# Nanobody variants against a bacterial RNA-binding protein

The target was an RNA-binding protein from Pseudomonadota.

Target sequence: MDVKQQQKLKAQAHSLKPVVLMGEKGLTENVILEIDLALASHQLIKVKVGRLPKEEKQQIASEITQATRSELVQIIGNILVLYRRNPNKEKI

Starting nanobody: QLQLVESGGGLVQAGGSMRLSCAASGSVRYFTYGWHRQAPGKQRELVAAIKNDGTYYDDSVKGRFTISRDNTKNTVYLQMNSLKVEDTAVYYCARLFISSLRPDYWGQGTQVTVSS

Predicted structure:
């Protein structure tokens, strides 16, 4: 993802609400499935991951992006902003 | 950077039991951990994994080995019962990706030797 696309996606994500919440069980196969379905529907989503050290949030983001073949746009506090193009959907 | 330190290995007679420990420098609660083993001349193989919502065991150890963790001590365990000579290997703790079970961090390994 180049810098221009990332900046555009950050701007588009600003008004979004989180659509997936990582609960007390943390990262599970069910959370991964939820994220995958949300990315297919919306292409750009927010996931709330809770209060964790920055290094652990980055590791969770790495796990999610590899499992869902998505890209991390940014981390804002306890929220991950994720993007995955769906060619069957309008480009954003 | 995550550090993993194994302990508990050694020499044990066939039929015996042994518990391995893996101390992590970070949280184990939110991540997937596993034990791999490597016998002489063989490839390193996944033996057991523990996720937040389940466990995996290789068929060769199912019913004999139990993976567990203590989230307050950031420690992962492998309880090995009914040990066989073929369980002889270096055992490695690893942090794994939840979906693929591919390792991204390894410990140094601990030798387990099962004698007849």
């Amino acid at each position: 993802m180049d810098v221009k696309q990332q900046q555009k996606l950050k701007a588009q994500a600003h008004s979004l609400k989180p659509v997936v919440l990582m609960g007390e069980k943390g990262l599970t196969e069910n959370v991964i499935l939820e994220i995958d379905l949300a990315l297919a529907s919306h292409q750009l989503i927010k996931v709330k991951v809770g209060r964790l050290p920055k290094e652990e949030k980055q590791q969770i983001a790495s796990e999610i992006t590899q499992a869902t073949r998505s890209e991390l746009v940014q981390i804002i506090g306890n929220i991950l902003v994720l993007y995955r193009r769906n060619p069957n959907k309008e480009k954003i | 950077q995550l550090q993993l330190v194994e302990s508990g290995g050694g020499l044990v007679q066939a039929g015996g039991s042994m518990r391995l420990s893996c101390a992590a420098s970070g949280s184990v609660r939110y991540f997937t951990y596993g034990w791999h083993r490597q016998a002489p001349g063989k490839q390193r193989e996944l033996v057991a994994a523990i996720k937040n919502d389940g466990t995996y065991y290789d068929d060769s150890v199912k019913g004999r080995f139990t993976i567990s963790r203590d989230n307050t001590k950031n420690t992962v365990y492998l309880q090995m019962n009914s040990l066989k000579v073929e369980d002889t290997a270096v055992y490695y703790c690893a942090r794994l990706f939840i979906s693929s079970l591919r390792p991204d961090y390894w410990g140094q390994g601990t030798q387990v030797t099962v004698s007849s």

All structures and outcomes here were predicted computationally, not measured.

## Round 1: I98V

I98V shortened the binder's CDR3 residue Ile98 (numbered sequentially along the chain), which lay against target Leu27, Thr28 and Glu29. Think of it as a neutral swap for predicted binding; the starting design stayed. Valine lost Glu29, apparently a dispensable contact, but kept the others and a backbone hydrogen bond to target Glu63.

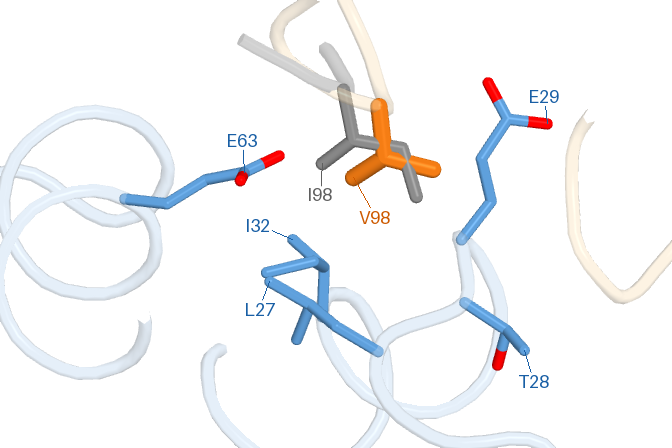
I98V near target Leu27, Thr28 and Glu29, with the old side chain gray, the new one orange and target residues blue. Only one of the repeated predictions is pictured each time, with dashes for its possible hydrogen bonds; the text goes by what most predictions agree on, which may be fewer bonds.

## Round 2: F97T

F97T removed a CDR3 ring that rested on target Glu63 and Gln66. With the current lead as the baseline, predicted affinity stayed level, and the swap was dropped. Threonine only grazed Glu63, while binder Arg29 gained a hydrogen bond to the target's Glu24 backbone. The ring probably contributed little.

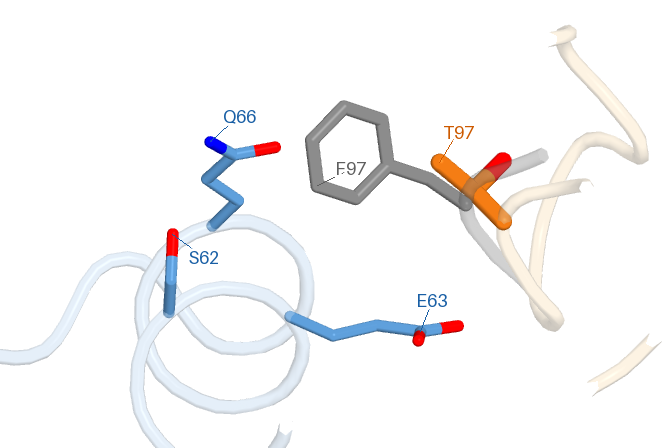
F97T beside target Ser62, Glu63 and Gln66.

## Round 3: F97R

F97R replaced the same ring with a long, positively charged side chain. In predicted binding, this variant was superior, and it became the current lead. Arg97 still touched target Glu63 and Gln66 and added hydrogen bonds to Ser62 and Gln66, so arginine likely suited this polar, acidic stretch of helix better.

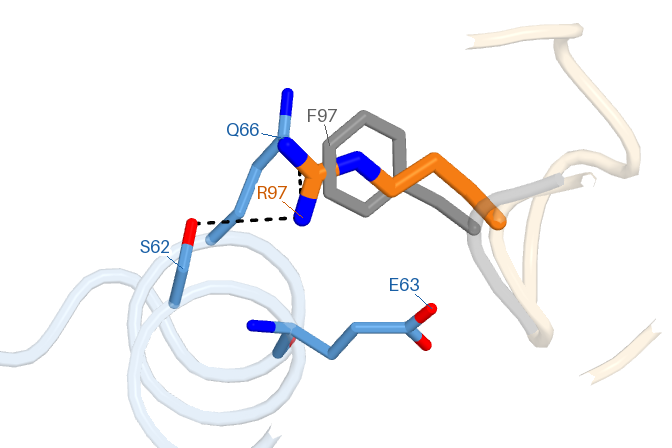
F97R beside target Ser62, Glu63 and Gln66.

## Round 4: S99L

S99L enlarged a CDR3 serine that just brushed target Ala67. Under this swap, predicted affinity held steady, and the current lead stood. Leucine reached target Glu29, but binder Arg97 lost its Ser62 bond and Gln66 packing, perhaps cancelling the gain.

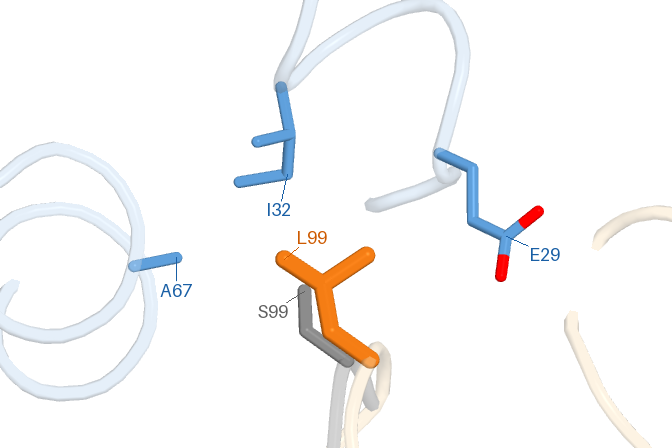
S99L among target Glu29, Ile32 and Ala67.

## Round 5: R97G

R97G removed the side chain that engaged target Ser62, Glu63 and Gln66. The mutant was expected to bind far less avidly than the current lead and was discarded. It could not be placed reliably. Since threonine had been tolerated with hardly any contact, glycine may also have loosened CDR3.

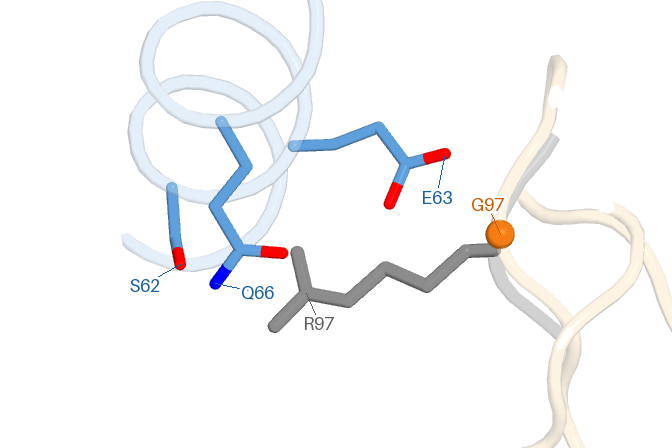
R97G with target Ser62, Glu63 and Gln66.

## Round 6: Y30V

In CDR1, Y30V replaced a tyrosine lying across target Met22, Gly26 and Leu52. The modelled complex was about as tight as the current lead's, so tyrosine stayed. Valine met target Leu52 and Ile60 and formed a backbone-to-backbone hydrogen bond with Leu27, seemingly an even trade.

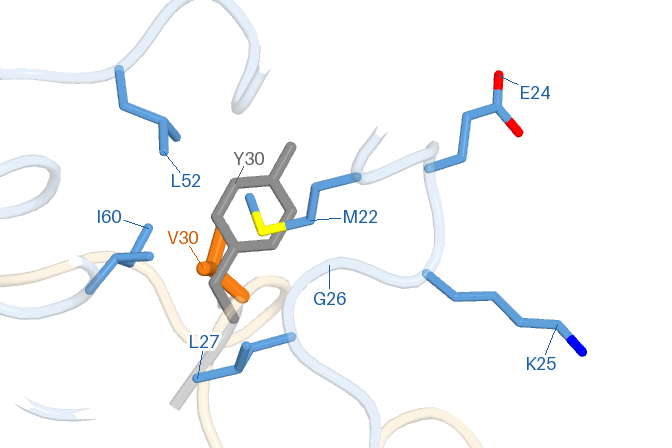
Y30V among target Met22, Gly26, Leu27, Leu52 and Ile60.

## Round 7: D53H/R95S

D53H/R95S changed CDR2 Asp53, which leaned on target Thr28, and CDR3 Arg95, which hydrogen-bonded to target Gln59. The pair amounted to a large downgrade in predicted binding and was rejected. No dependable binding geometry emerged, and either swap could have been responsible.

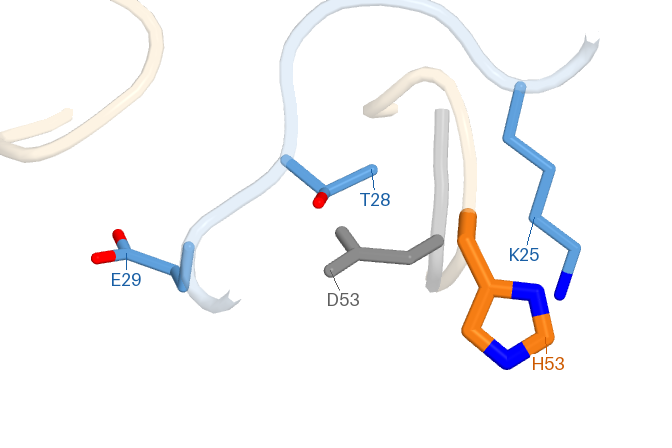
D53H, laid onto the earlier design's pose, near target Lys25, Thr28 and Glu29.

## Round 8: R97L/I98V

R97L/I98V altered the arginine facing target Ser62, Glu63 and Gln66 and the isoleucine against target Leu27 and Thr28. Relative to the current lead, computed affinity remained at baseline, and neither swap was kept. Leu97 touched only Glu63, while Val98 preserved isoleucine's contacts. Binder Asn52 lost its bond to target Leu27, but new backbone bonds, from binder Gln1 and Tyr30 to target Glu55 and Leu27 respectively, may have compensated.

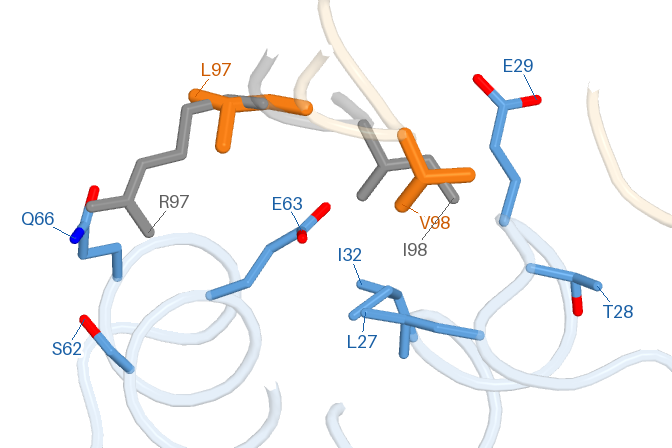
R97L/I98V with target Leu27, Thr28, Ser62, Glu63 and Gln66.

## Round 9: N52D

N52D put a charge on CDR2 Asn52, which hydrogen-bonded to the backbone of target Lys25 and Leu27. In predicted binding, it was on par with the current lead and was not adopted. Aspartate kept only the Leu27 bond, while binder Arg97 gained a salt bridge to target Glu63, among other shifts that apparently balanced out.

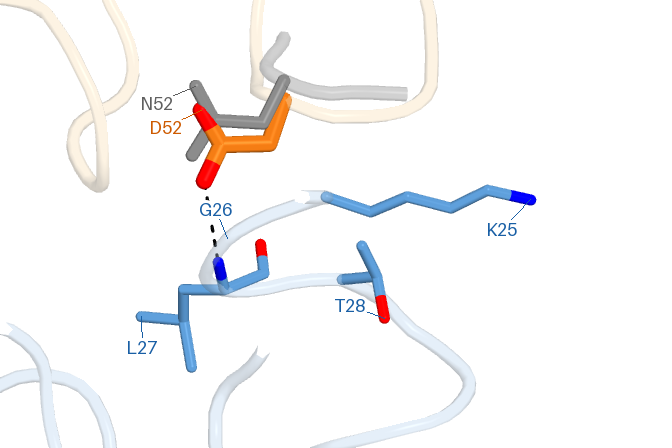
N52D along the target loop from Lys25 to Thr28.

## Round 10: S27N

S27N lengthened CDR1 Ser27, whose backbone hydrogen-bonded to target Glu56. Under this swap, computed affinity hardly moved, and serine stayed. Asparagine added packing and another hydrogen bond to Glu56, possibly offset by binder Arg97 releasing target Ser62.

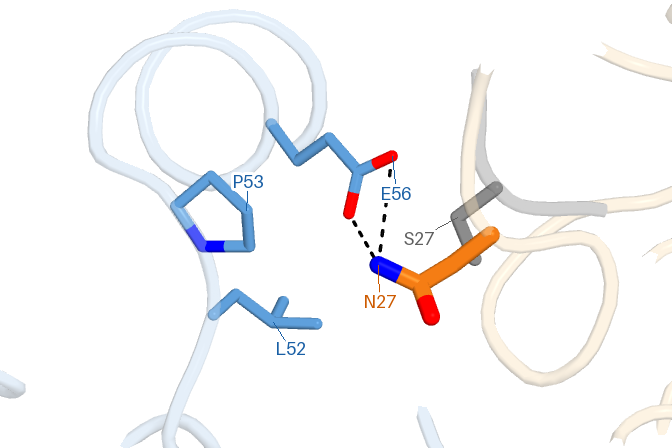
S27N near target Leu52, Pro53 and Glu56.

## Round 11: R97L

R97L, this time alone, replaced the arginine bonded to target Ser62 and Gln66. The mutant was predicted to bind less avidly than the current lead, so arginine remained. Leucine touched only target Glu63, and the missing hydrogen bonds probably mattered. The extra backbone bonds of round 8 did not appear, though why they accompanied I98V was unclear.

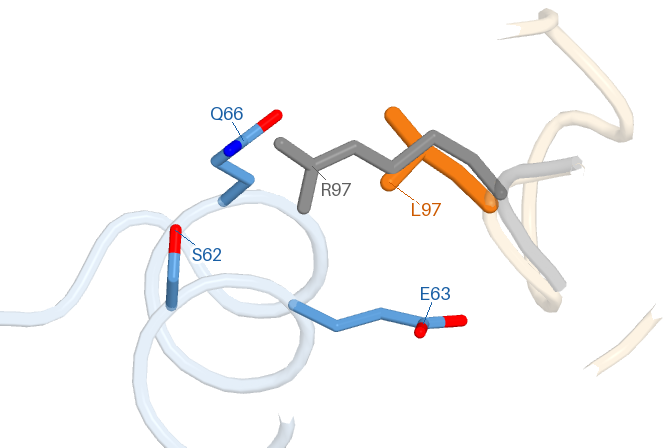
R97L beside target Ser62, Glu63 and Gln66.

## Round 12: S27H/N52F

S27H/N52F introduced rings at binder Ser27, bonded to target Glu56, and binder Asn52, bonded to the target's Lys25 and Leu27 backbone. The complex was predicted to be far less tight than the current lead's, and the pair was discarded. The binder's placement was uncertain. Phenylalanine may have crowded the target loop, but neither swap was tested alone.

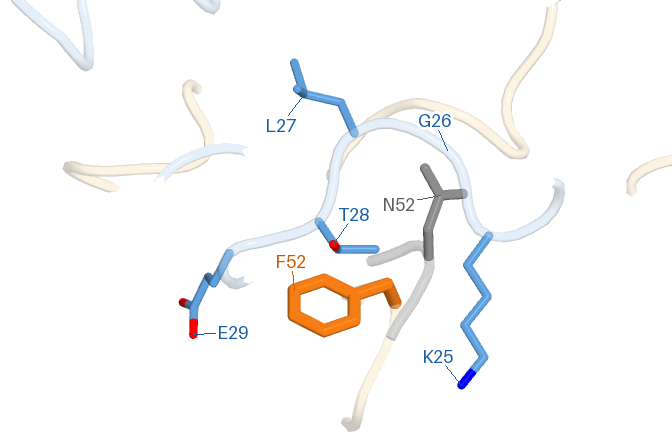
N52F along the target segment from Lys25 to Glu29.

## Round 13: S99L/D104T

S99L/D104T changed two CDR3 residues: Ser99, which skimmed target Ala67, and Asp104, which had no consistent target contact. Think of the pair as an upgrade to predicted binding; both entered the current lead. Leu99 settled against target Glu29 and Ala67. Binder Arg97 traded its Ser62 and Gln66 bonds for a salt bridge to target Glu63, and binder Phe31 left target Glu56. Because S99L alone had been neutral, Thr104 presumably helped indirectly, though it made no lasting contact to explain how.

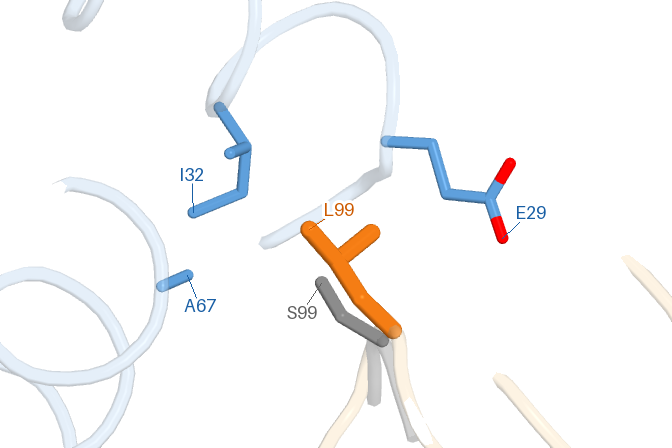
S99L among target Glu29, Ile32 and Ala67.

## Round 14: G26Y

G26Y added a ring to CDR1 Gly26, which scarcely reached target Glu56. Against the current lead, predicted affinity stayed at baseline, and glycine was retained. Tyrosine covered target Glu56 and Gln59, but lying on these polar side chains seemed to earn little.

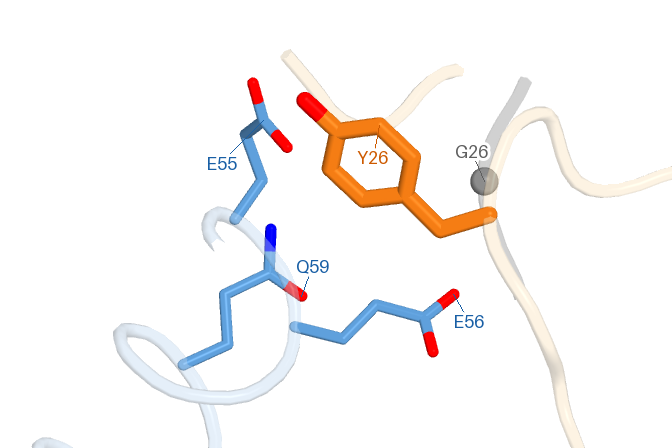
G26Y beside target Glu55, Glu56 and Gln59.

## Round 15: N52G

N52G removed the CDR2 side chain that still hydrogen-bonded to the target's Leu27 backbone. In modelled binding, the variant was superior and became the current lead. Glycine made only glancing contacts, but binder Tyr30 gained a backbone bond with target Leu27, while binder Phe31 and Arg97 regained packing against Glu56 and Glu63 respectively. Less bulk may have let the neighbouring loops seat better.

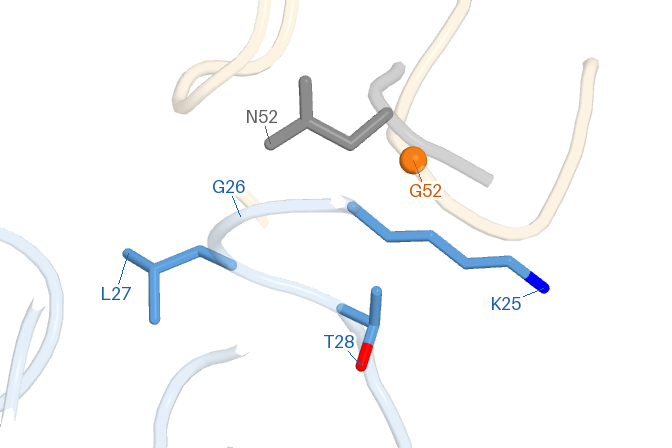
N52G along the target loop from Lys25 to Thr28.

## Round 16: Y30L

Y30L replaced the CDR1 ring on target Met22, Gly26 and Leu52. Under this swap, predicted affinity went up, and it was carried forward. Leucine kept the backbone bond to target Leu27 and nestled against Leu52 and Glu56. Binder Arg29 bonded to the target's Glu24 backbone, and binder Phe31 and Leu99 reached target Glu63 and Ile32 respectively, although some other contacts with Glu56 and Glu63 lapsed. Valine had been neutral in an earlier background, so leucine's particular length and shape probably counted.

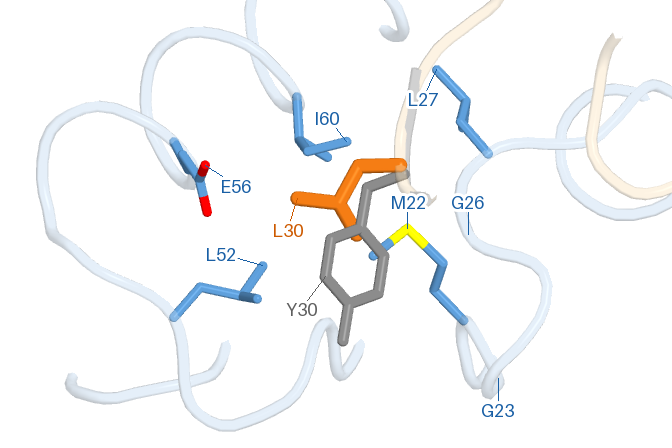
Y30L among target Met22, Gly26, Leu27, Leu52 and Glu56.

## Round 17: L30F

L30F restored a ring where leucine touched target Leu52 and Glu56. The modelled complex was less tight than the current lead's, so leucine stayed. Phenylalanine resumed tyrosine's contacts with target Met22, Gly26 and Leu52 but lacked the Leu27 backbone bond, and binder Phe31 and Leu99 lost their latest contacts. An aromatic ring apparently fitted less well here.

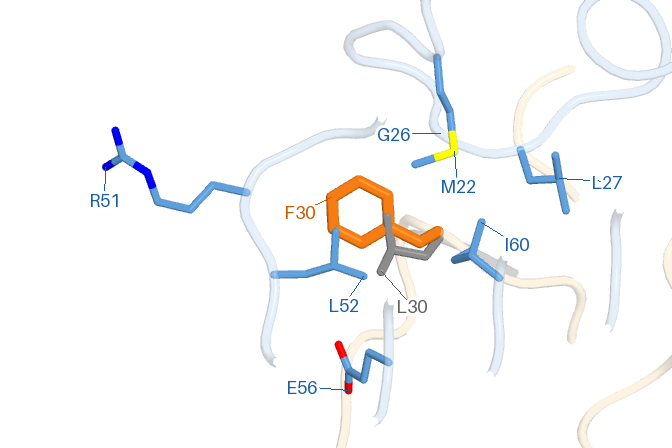
L30F among target Met22, Gly26, Leu27, Leu52 and Glu56.

## Round 18: R29D

R29D reversed the charge of CDR1 Arg29, which hydrogen-bonded to the target's Glu24 backbone. The complex was predicted to hold far less tightly than the current lead's, and the swap was rejected. Aspartate merely brushed target Lys25 and Gly26. It lost the bond and may also have been repelled by Glu24.

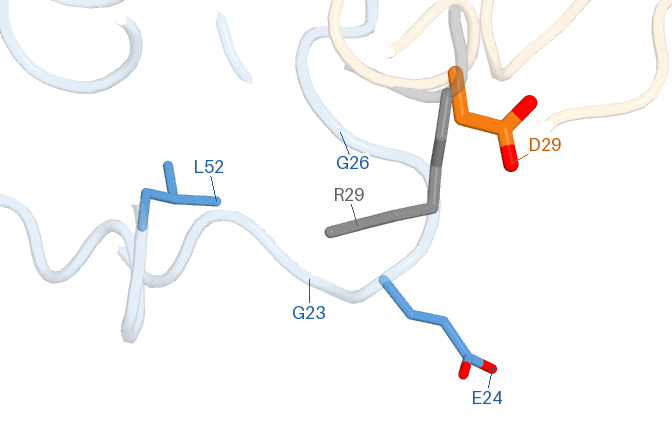
R29D near target Gly23, Glu24, Gly26 and Leu52.

## The final design and what the target favors

The best design carried Y30L/N52G/F97R/S99L/D104T. Its interface was confidently modelled, and its predicted binding was far better than the start's.

Final sequence: QLQLVESGGGLVQAGGSMRLSCAASGSVRLFTYGWHRQAPGKQRELVAAIKGDGTYYDDSVKGRFTISRDNTKNTVYLQMNSLKVEDTAVYYCARLRILSLRPTYWGQGTQVTVSS

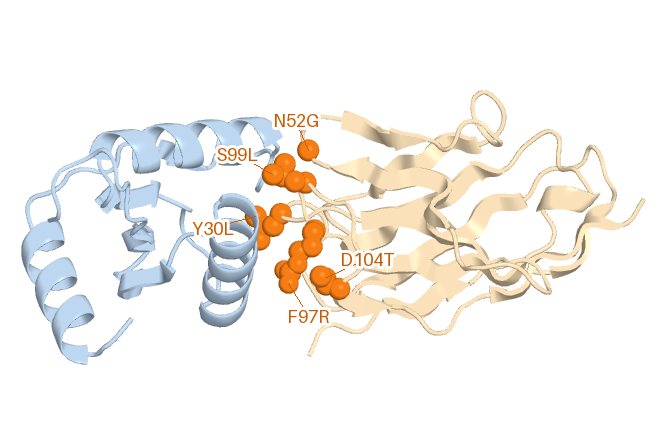
The final complex, with the target pale blue, the binder pale orange and side chains that differ from the start as orange spheres.

The predictions favored positive side chains facing the target's acidic and polar groups. Binder Lys51 and Arg97 formed salt bridges with target Glu29 and Glu63, while binder Arg95 and Arg29 hydrogen-bonded to target Gln59 and the Glu24 backbone. Binder Asp53 added contacts at target Thr28 and Glu29. Of these, only binder positions 29 and 97 were tested singly.

Hydrophobic side chains carried much of the rest: binder Leu30 against target Leu52, Phe31 against Ile60, Ile98 against Leu27 and Ile32, and Leu99, favored alongside Thr104, against Ile32 and Ala67. Backbone hydrogen bonds from binder positions 27, 30 and 98 tied the loops down, and glycine fared best at position 52.

The predictions disfavored aspartate at binder position 29, aromatic rings in place of Leu30, and glycine or a lone leucine swap at 97, as well as the pairs D53H/R95S and S27H/N52F. Extra contact at binder positions 26 and 27 brought no predicted benefit.